Side chains at the interface of a minibinder and a Panacea domain

Our starting design is a 72-residue helical minibinder set against a bacterial target, the antitoxin SocA-like Panacea domain-containing protein.

Target sequence: MYRVIDVAQYIIRRCHLQGRSISNLKLQKILYFVQAQYLVTTGNKCFSEDIEAWDFGPVVPVAYHYYKAYGSANIPIFKRIGEKREMISSEDRMIIDEIIDECSKRSASALVQITHNQAPWKNHYAKGNNIIPPSEIKEYFK

Starting binder sequence: MESDDDYTEEQKQEPLYRAVQRLKETMSDEEIDAVFDVLYARHSRPRTEPVSPAAQLREYREAFAAARAELR

Here is the predicted structure of the unmutated complex.
Amino acid sequence: MYRVIDVAQYIIRRCHLQGRSISNLKLQKILYFVQAQYLVTTGNKCFSEDIEAWDFGPVVPVAYHYYKAYGSANIPIFKRIGEKREMISSEDRMIIDEIIDECSKRSASALVQITHNQAPWKNHYAKGNNIIPPSEIKEYFK
Amino acid sequence: MESDDDYTEEQKQEPLYRAVQRLKETMSDEEIDAVFDVLYARHSRPRTEPVSPAAQLREYREAFAAARAELR
């Protein structure tokens, strides 16, 4: 089980390697679908942090706030020493690469609308407690 | 996919779908994504109480218009 920032850095790097920009909004949608794929495939969470239902779909608040300084802009690749090593194992990359690539091809607005039509977001949006339980995500996507 | 084939008639009544269809009348997908990115950068808190579908549609349309103005 990873920290969400390590997963986010992998997603950002992969988008850049494919010549695709990635905003904070698009990152949050990809994180959600990555978690869903990993839950279905392994039975476990990919990252430990909570996912919440916000106005424009599922959000990981820890990642949202970490990247919010970039506003609406493309998120850059970090060059720190810790970022030289891939934190995601090769086995786990085989699980998540396809969903990352599928999501990165789509417009952010399309991803938002997809999530708005799905039960995990619908059941928790504007309900007081907006945390989307991993069990509901796993059940919906299985 | 954003074609009508990807949405049921019930889904087409959702406030977000309707607000986005209004934008598509004059905007490309790239322009719409820029609007969403601007709005997303400004939103820092989730909604915890429901609003009616009509109120939600009005809120989306007002927010989209403000974000479009900011991009100019």

Every structure here is a computed prediction, and every outcome is calculated from the modelled interface, not measured.

The binder's third helix lays Phe36 and Tyr40 against target Leu25 and Phe56, while its Asp33 and Asp37 hydrogen-bond to target Ser109 and Ser23. The following loop reaches target Asp55 and Tyr125, and the fourth helix also meets target Phe56. The first two helices rest along the target helix spanning Val112 to Asn117. This is our first working design, and each round edits whichever design is best so far.

1. Q: Will changing glutamate 2 to leucine let the binder engage the target more strongly?
A: Yes, more strongly, in the prediction. In the binder's opening loop, Glu2 rests against target Ala110. Leu2 settles instead among target Phe33, Ile99, Glu102, Cys103, Arg106 and Ile114, and binder Met1 gains contact with target Phe33, Ala36 and Gln37. This largely nonpolar patch probably suits leucine better than a carboxylate, which is costly to strip of water. The edit joins the working design.

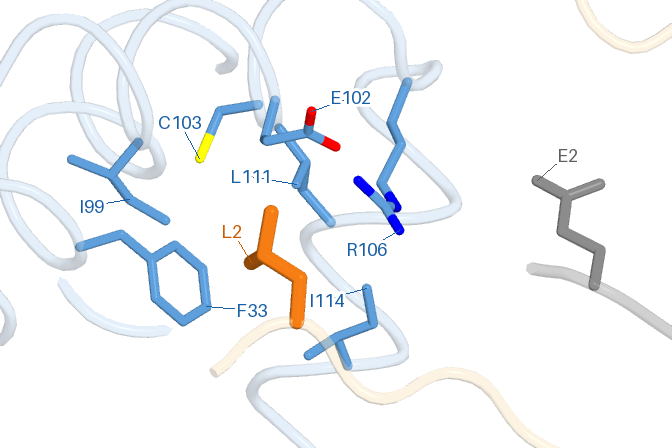
Glutamate 2 to leucine near target Phe33, Ile99 and Ile114, with the old binder laid onto the new pose, the old side chain gray, the new one orange and target residues blue. In every panel, a dashed line is a polar contact in that particular model; the text follows the consensus of the predictions, so the two can differ.

2. Q: Is there any binding benefit from arginine 47 to tyrosine?
A: None. It is a large predicted liability. In the loop after the third helix, binder Arg47 forms a salt bridge with target Asp55, hydrogen-bonds to target Tyr125, and lies against that tyrosine and the adjacent Ala126. Tyrosine keeps only the alanine contact, and binder Gln56 also loses its hydrogen bond to target Tyr125. A new backbone bond from binder Arg45 to target Asp55 apparently cannot compensate. We keep arginine.

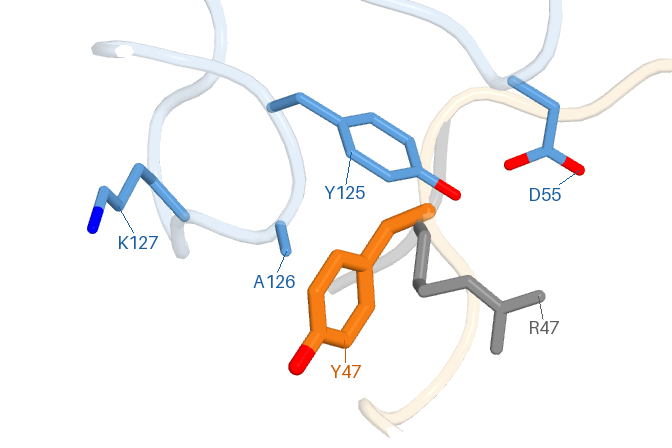
Arginine 47 to tyrosine, beside target Asp55, Tyr125, Ala126 and Lys127.

3. Q: With phenylalanine 36 to arginine and aspartate 37 to tyrosine together, is binding increased, decreased or unchanged?
A: Predicted binding is greatly decreased. In the third helix, binder Phe36 nestles among target Leu25, Phe56, Ser109 and Val112, while binder Asp37 hydrogen-bonds to target Ser23. The variant cannot be placed reliably, so its contacts are unknown. Putting a charge into a mostly oily site is a plausible cause, but this round cannot separate the edits. Neither is kept.

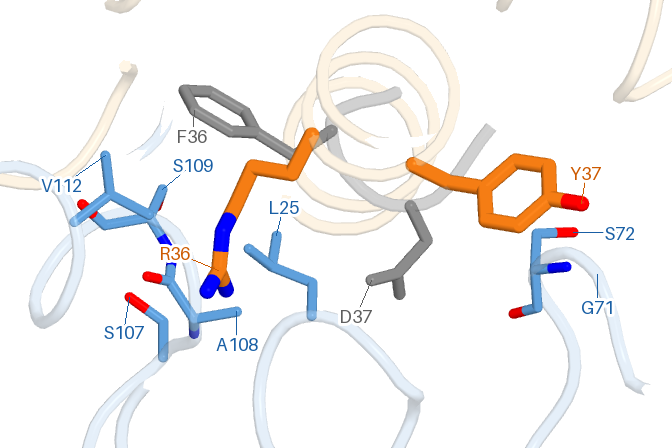
Phenylalanine 36 to arginine and aspartate 37 to tyrosine, laid onto the earlier design's pose near target Leu25, Ser72, Ser109 and Val112.

4. Q: Would arginine 47 to valine count as an affinity-maturing edit?
A: No, it erodes predicted affinity. Binder Val47 still lies against target Tyr125 and Ala126, but has neither the charge to pair with target Asp55 nor a side-chain donor for the hydrogen bond to Tyr125. Both replacements at this position lose those polar links, which suggests that they are much of arginine's value. Arginine stays.

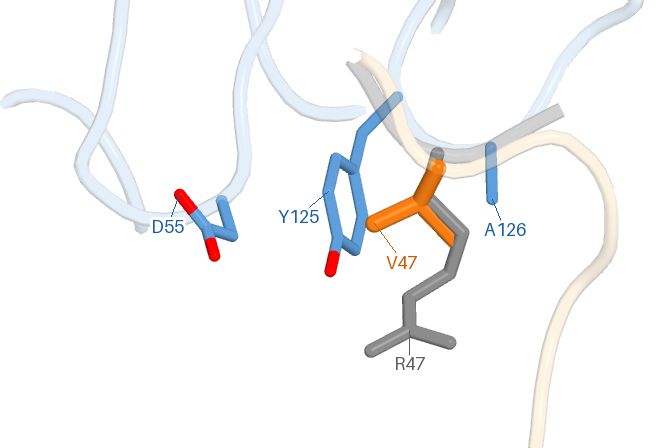
Arginine 47 to valine, with target Asp55, Tyr125 and Ala126.

5. Q: Does glutamine 11 to serine weaken or strengthen the binder's grip?
A: It weakens the modelled grip. Gln11, in the binder's first helix, leans on target Asn117, which the shorter serine hardly reaches. Binder Asp4 also loses contact with target Ile114. The loss of reach may leave this part of the interface less well supported, and we retain glutamine.

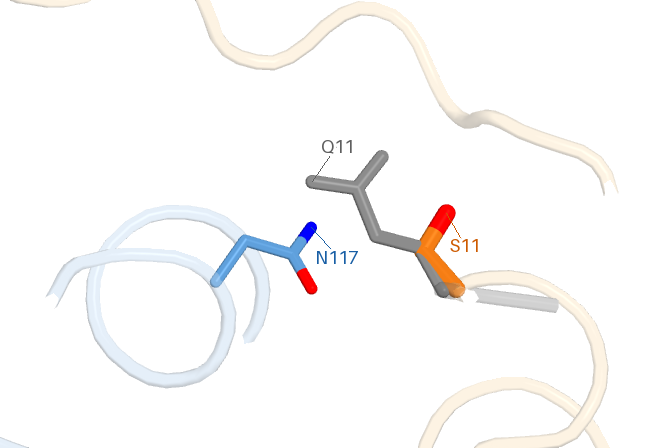
Glutamine 11 to serine, opposite target Asn117.

6. Q: True or false: the isoleucine 32 to serine variant would outperform the working design in binding.
A: False, it is predicted to underperform by a wide margin. Binder Ile32, in the third helix, only grazes target Ser109, and the variant has no dependable placement on the target. Direct contacts do not explain so large a loss. Isoleucine may support the binder's own fold in a way that a small polar residue cannot. It stays.

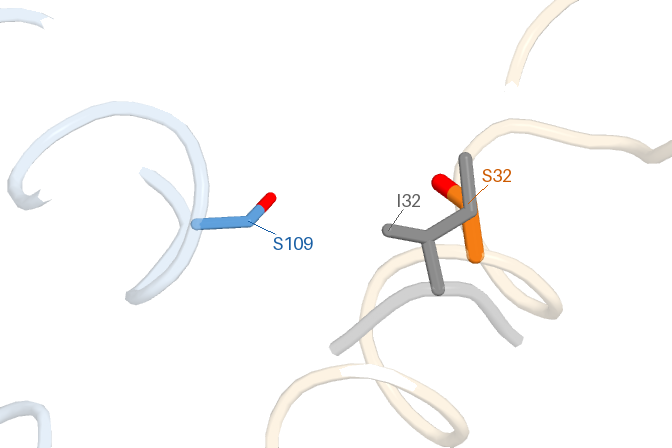
Isoleucine 32 to serine, near target Ser109.

7. Q: Will alanine 41 to valine, together with arginine 45 to glutamine, let the binder engage more strongly?
A: No, less strongly, as modelled. On the binder's third helix, Val41 meets target Gly71 and Ser72 just as alanine does. In the following loop, Gln45 only brushes target Trp54 and Asp55, like the arginine before it. Binder Tyr7 even gains contact with target Asn117. The contacts leave the decline unexplained, and neither edit can be singled out. Both are dropped.

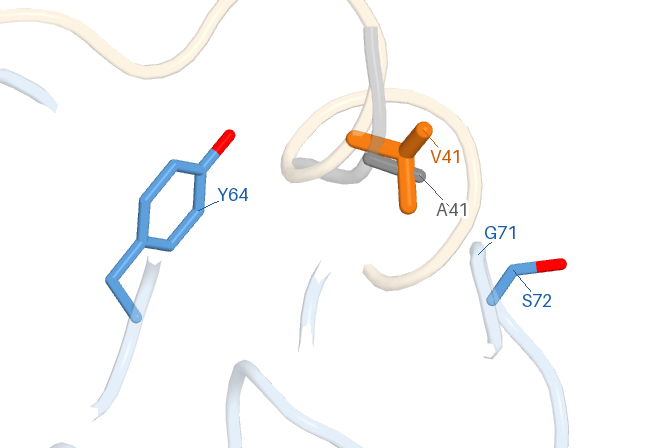
Alanine 41 to valine, beside target Tyr64, Gly71 and Ser72.

8. Q: Does leucine 39 to alanine bring any binding benefit?
A: Yes, a predicted benefit. Leu39, in the binder's third helix, presses against target Phe56, whereas alanine scarcely meets it. Elsewhere, binder Leu16 and Gln56 gain contact with target Val112 and Tyr125, respectively. Against that, binder Asp4 and Asp33 lose their links to target Ile114 and Ala108, and binder Glu59 comes near the like-charged target Asp55. These mixed changes give no clear explanation, though a smaller side chain may let its neighbours settle better. Alanine enters the working design.

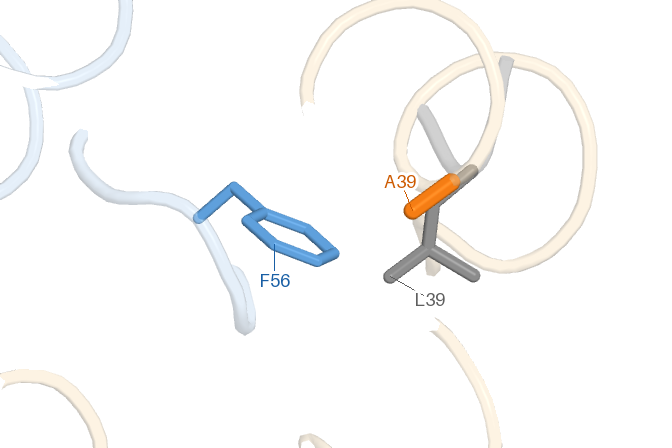
Leucine 39 to alanine, next to target Phe56.

9. Q: How would you classify binding after glutamine 11 to aspartate: increased, decreased or unchanged?
A: Essentially unchanged, by prediction. Binder Asp11 keeps the contact with target Asn117 that serine nearly loses, so reaching that residue may matter more than being neutral. Binder Leu2 gives up a backbone hydrogen bond to target Arg106, and binder Gln56 leaves target Tyr125, without evident net cost. The working design keeps glutamine.

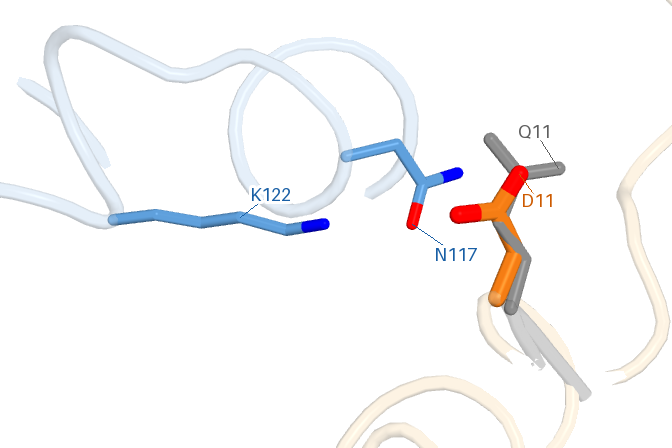
Glutamine 11 to aspartate, with target Asn117 and Lys122.

10. Q: Would valine 51 to threonine mature the binder's affinity?
A: No, computed affinity stays flat. Binder Val51, a loop residue, touches target Tyr125, while the similarly shaped but more polar threonine just skims target Ala126. Binder Gln56 loses contact with target Tyr125, but binder Glu59 is no longer close to target Asp55. Lost packing and eased repulsion may offset each other. Valine remains.

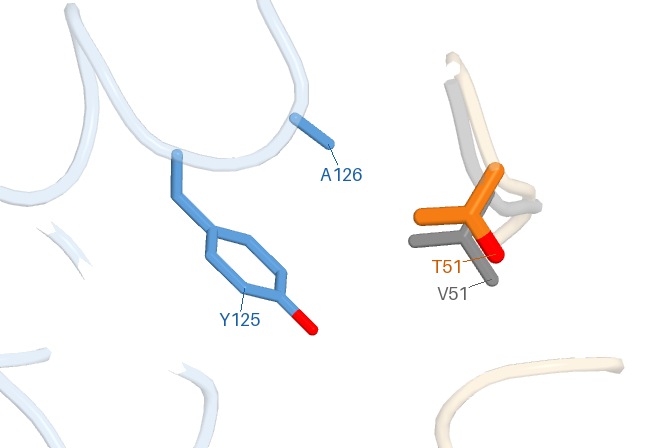
Valine 51 to threonine, near target Tyr125 and Ala126.

11. Q: Can you tell whether phenylalanine 64 to tyrosine weakens or strengthens the grip?
A: It greatly weakens the predicted grip. Either ring reaches target Phe56 from the binder's fourth helix. With tyrosine, however, binder Phe36 loses target Phe56 and binder Tyr60 loses its packing against target Asp55. The added hydroxyl needs room and a hydrogen-bonding partner, and it may unsettle this aromatic cluster. We keep phenylalanine.

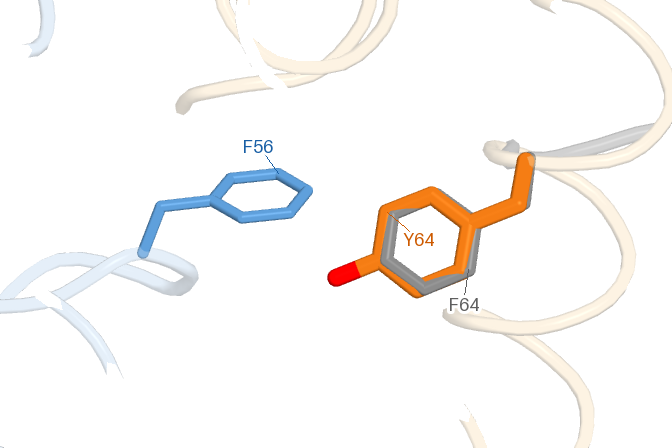
Phenylalanine 64 to tyrosine, beside target Phe56.

12. Q: True or false: a variant with alanine 41 to tyrosine and glutamate 59 to phenylalanine would outperform the working design.
A: True, it is predicted to bind better. Binder Tyr41 keeps target Gly71 and Ser72 and extends to target Lys68. In the fourth helix, binder Phe59 replaces a negative charge near target Asp55 with a ring lying against that aspartate and target Phe56. Binder Ser44 also meets that phenylalanine, and the backbone of binder Arg45 gains a hydrogen bond to target Asp55. Less repulsion and broader packing could both help, though neither edit is tested alone. Both are carried forward.

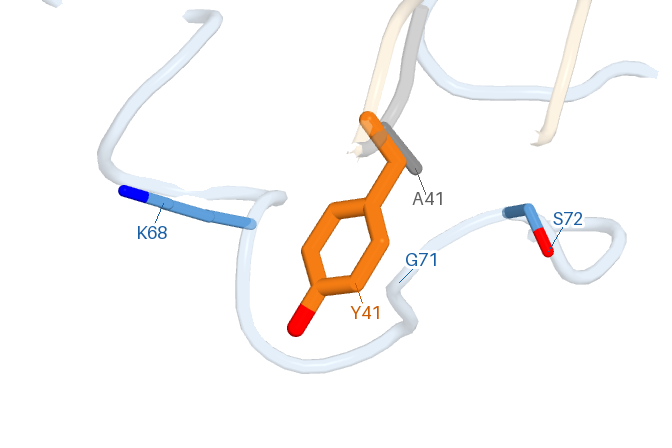
Alanine 41 to tyrosine, with target Lys68, Gly71 and Ser72.

13. Q: Will glutamate 14 to tyrosine make the binder engage more strongly?
A: No, about as strongly, in the model. In the loop between the binder's first two helices, Glu14 makes only glancing contact with target Lys122. Tyrosine lies along that lysine and hydrogen-bonds to it, but such a bond may do little more than replace one with water. The edit is not adopted.

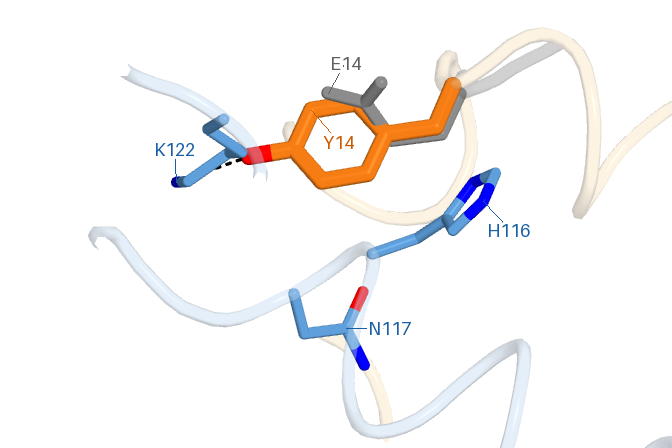
Glutamate 14 to tyrosine, near target His116, Asn117 and Lys122.

14. Q: Any binding benefit from aspartate 37 to glutamine?
A: No predicted benefit, and no harm. Both side chains hydrogen-bond to target Ser23. Glutamine trades contact with target Ser72 for target Leu25, which binder Phe36 in turn loses. A polar partner for Ser23 on the target seems sufficient, with or without a charge. Aspartate stays.

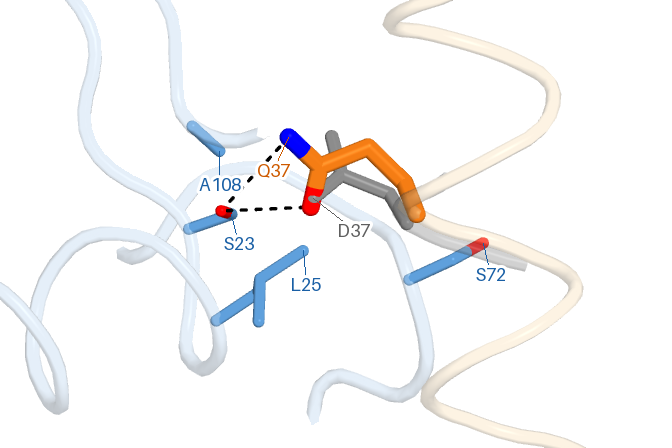
Aspartate 37 to glutamine, among target Ser23, Leu25, Ser72 and Ala108.

15. Q: Does phenylalanine 36 to glycine leave binding increased, decreased or unchanged?
A: Decreased, as computed. The binder's ring fills the space among target Leu25, Phe56, Ser109 and Val112, whereas glycine retains only a faint contact with the leucine. Binder Asp33 also loses a hydrogen bond to target Ser109. An emptied nonpolar site is the likely cost, and glycine may loosen the helix too. Phenylalanine is retained.

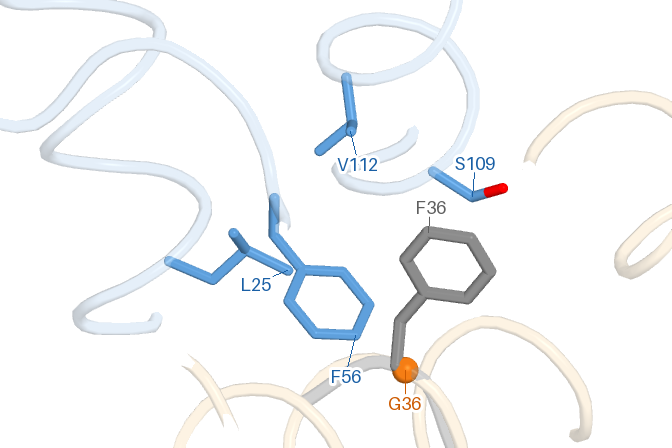
Phenylalanine 36 to glycine, with target Leu25, Phe56, Ser109 and Val112.

16. Q: Is glutamine 56 to asparagine an affinity-maturing edit?
A: No, expected affinity holds level. Gln56, in the binder's fourth helix, rests against target Tyr125, and the shorter asparagine hydrogen-bonds to it instead. Binder Thr48 adds a backbone bond to target Lys127. The two amides appear to offer comparable ways of meeting this loop, and we stay with glutamine.

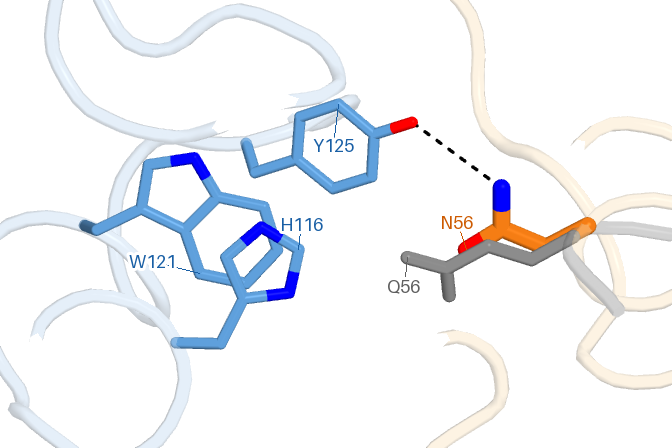
Glutamine 56 to asparagine, near target His116, Trp121 and Tyr125.

17. Q: Would you expect tyrosine 41 to phenylalanine to weaken or strengthen the grip?
A: Neither, the predicted grip is essentially unchanged. Binder Phe41 still covers target Gly71 and Ser72 but no longer reaches target Lys68, and binder Leu2 loses its backbone bond to target Arg106. The hydroxyl and the lysine contact therefore seem dispensable. The working design keeps tyrosine.

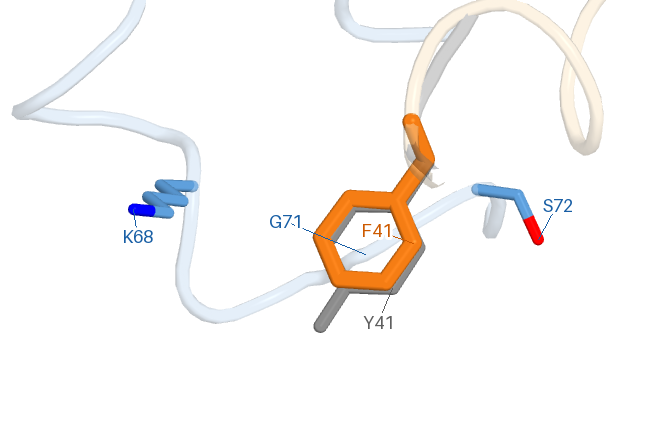
Tyrosine 41 to phenylalanine, beside target Lys68, Gly71 and Ser72.

18. Q: True or false: tyrosine 40 to isoleucine with arginine 45 to tyrosine would outperform the working design.
A: False, predicted binding falls far short. Binder Tyr40 spans target Asn24, Leu25, Phe56, Val59 and Tyr64. Isoleucine keeps side-chain contact only with the leucine and phenylalanine, though its backbone bonds to target Tyr64. Binder Tyr45 lacks the backbone hydrogen bonds that arginine makes to target Asp55, and binder Tyr41 and Thr48 lose target Ser72 and Asn130. Despite new contacts nearby, a poorly filled site and a shifted loop could both contribute, in shares we cannot tell. Neither edit is kept.

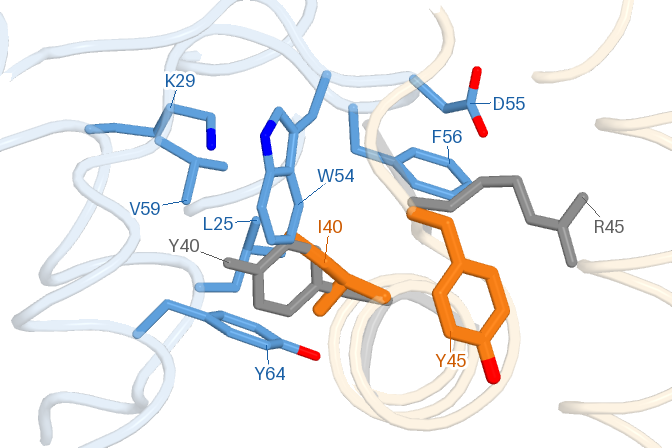
Tyrosine 40 to isoleucine and arginine 45 to tyrosine, near target Leu25, Trp54, Asp55, Phe56 and Tyr64.

The best design overall is the working design from round 12, predicted to bind far better than the start and with a confidently modelled interface. It carries glutamate 2 to leucine, leucine 39 to alanine, alanine 41 to tyrosine and glutamate 59 to phenylalanine.

Final binder sequence: MLSDDDYTEEQKQEPLYRAVQRLKETMSDEEIDAVFDVAYYRHSRPRTEPVSPAAQLRFYREAFAAARAELR

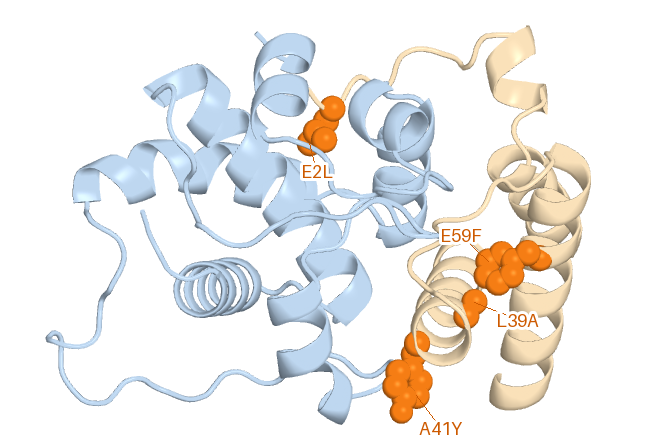
The whole final complex, with the target pale blue, the binder pale orange and the side chains that differ from the start as orange spheres.

So what does this target want from a binder? The predictions favor an aromatic surround for target Phe56, made of binder Phe36, Tyr40, Phe59, Tyr60 and Phe64, with a small residue at binder position 39. They favor a nonpolar side chain at binder position 2 for the patch around target Phe33 and Ile99, and arginine at binder position 47 to link target Asp55 and Tyr125. On the binder's polar side, position 11 seems to need enough reach for target Asn117, while positions 33 and 37 supply hydrogen bonds to target serines. Either tested ring serves at binder position 41, and its positions 14, 51 and 56 tolerate the edits tried.

The predictions argue against replacing binder Arg47, removing the ring of Phe36, adding a hydroxyl to Phe64 or putting serine in place of Ile32, however little that residue touches the target. Less certainly, because the edits come in pairs, they also discourage a positive charge at binder position 36, a smaller side chain at 40, and a negative charge at 59 beside target Asp55.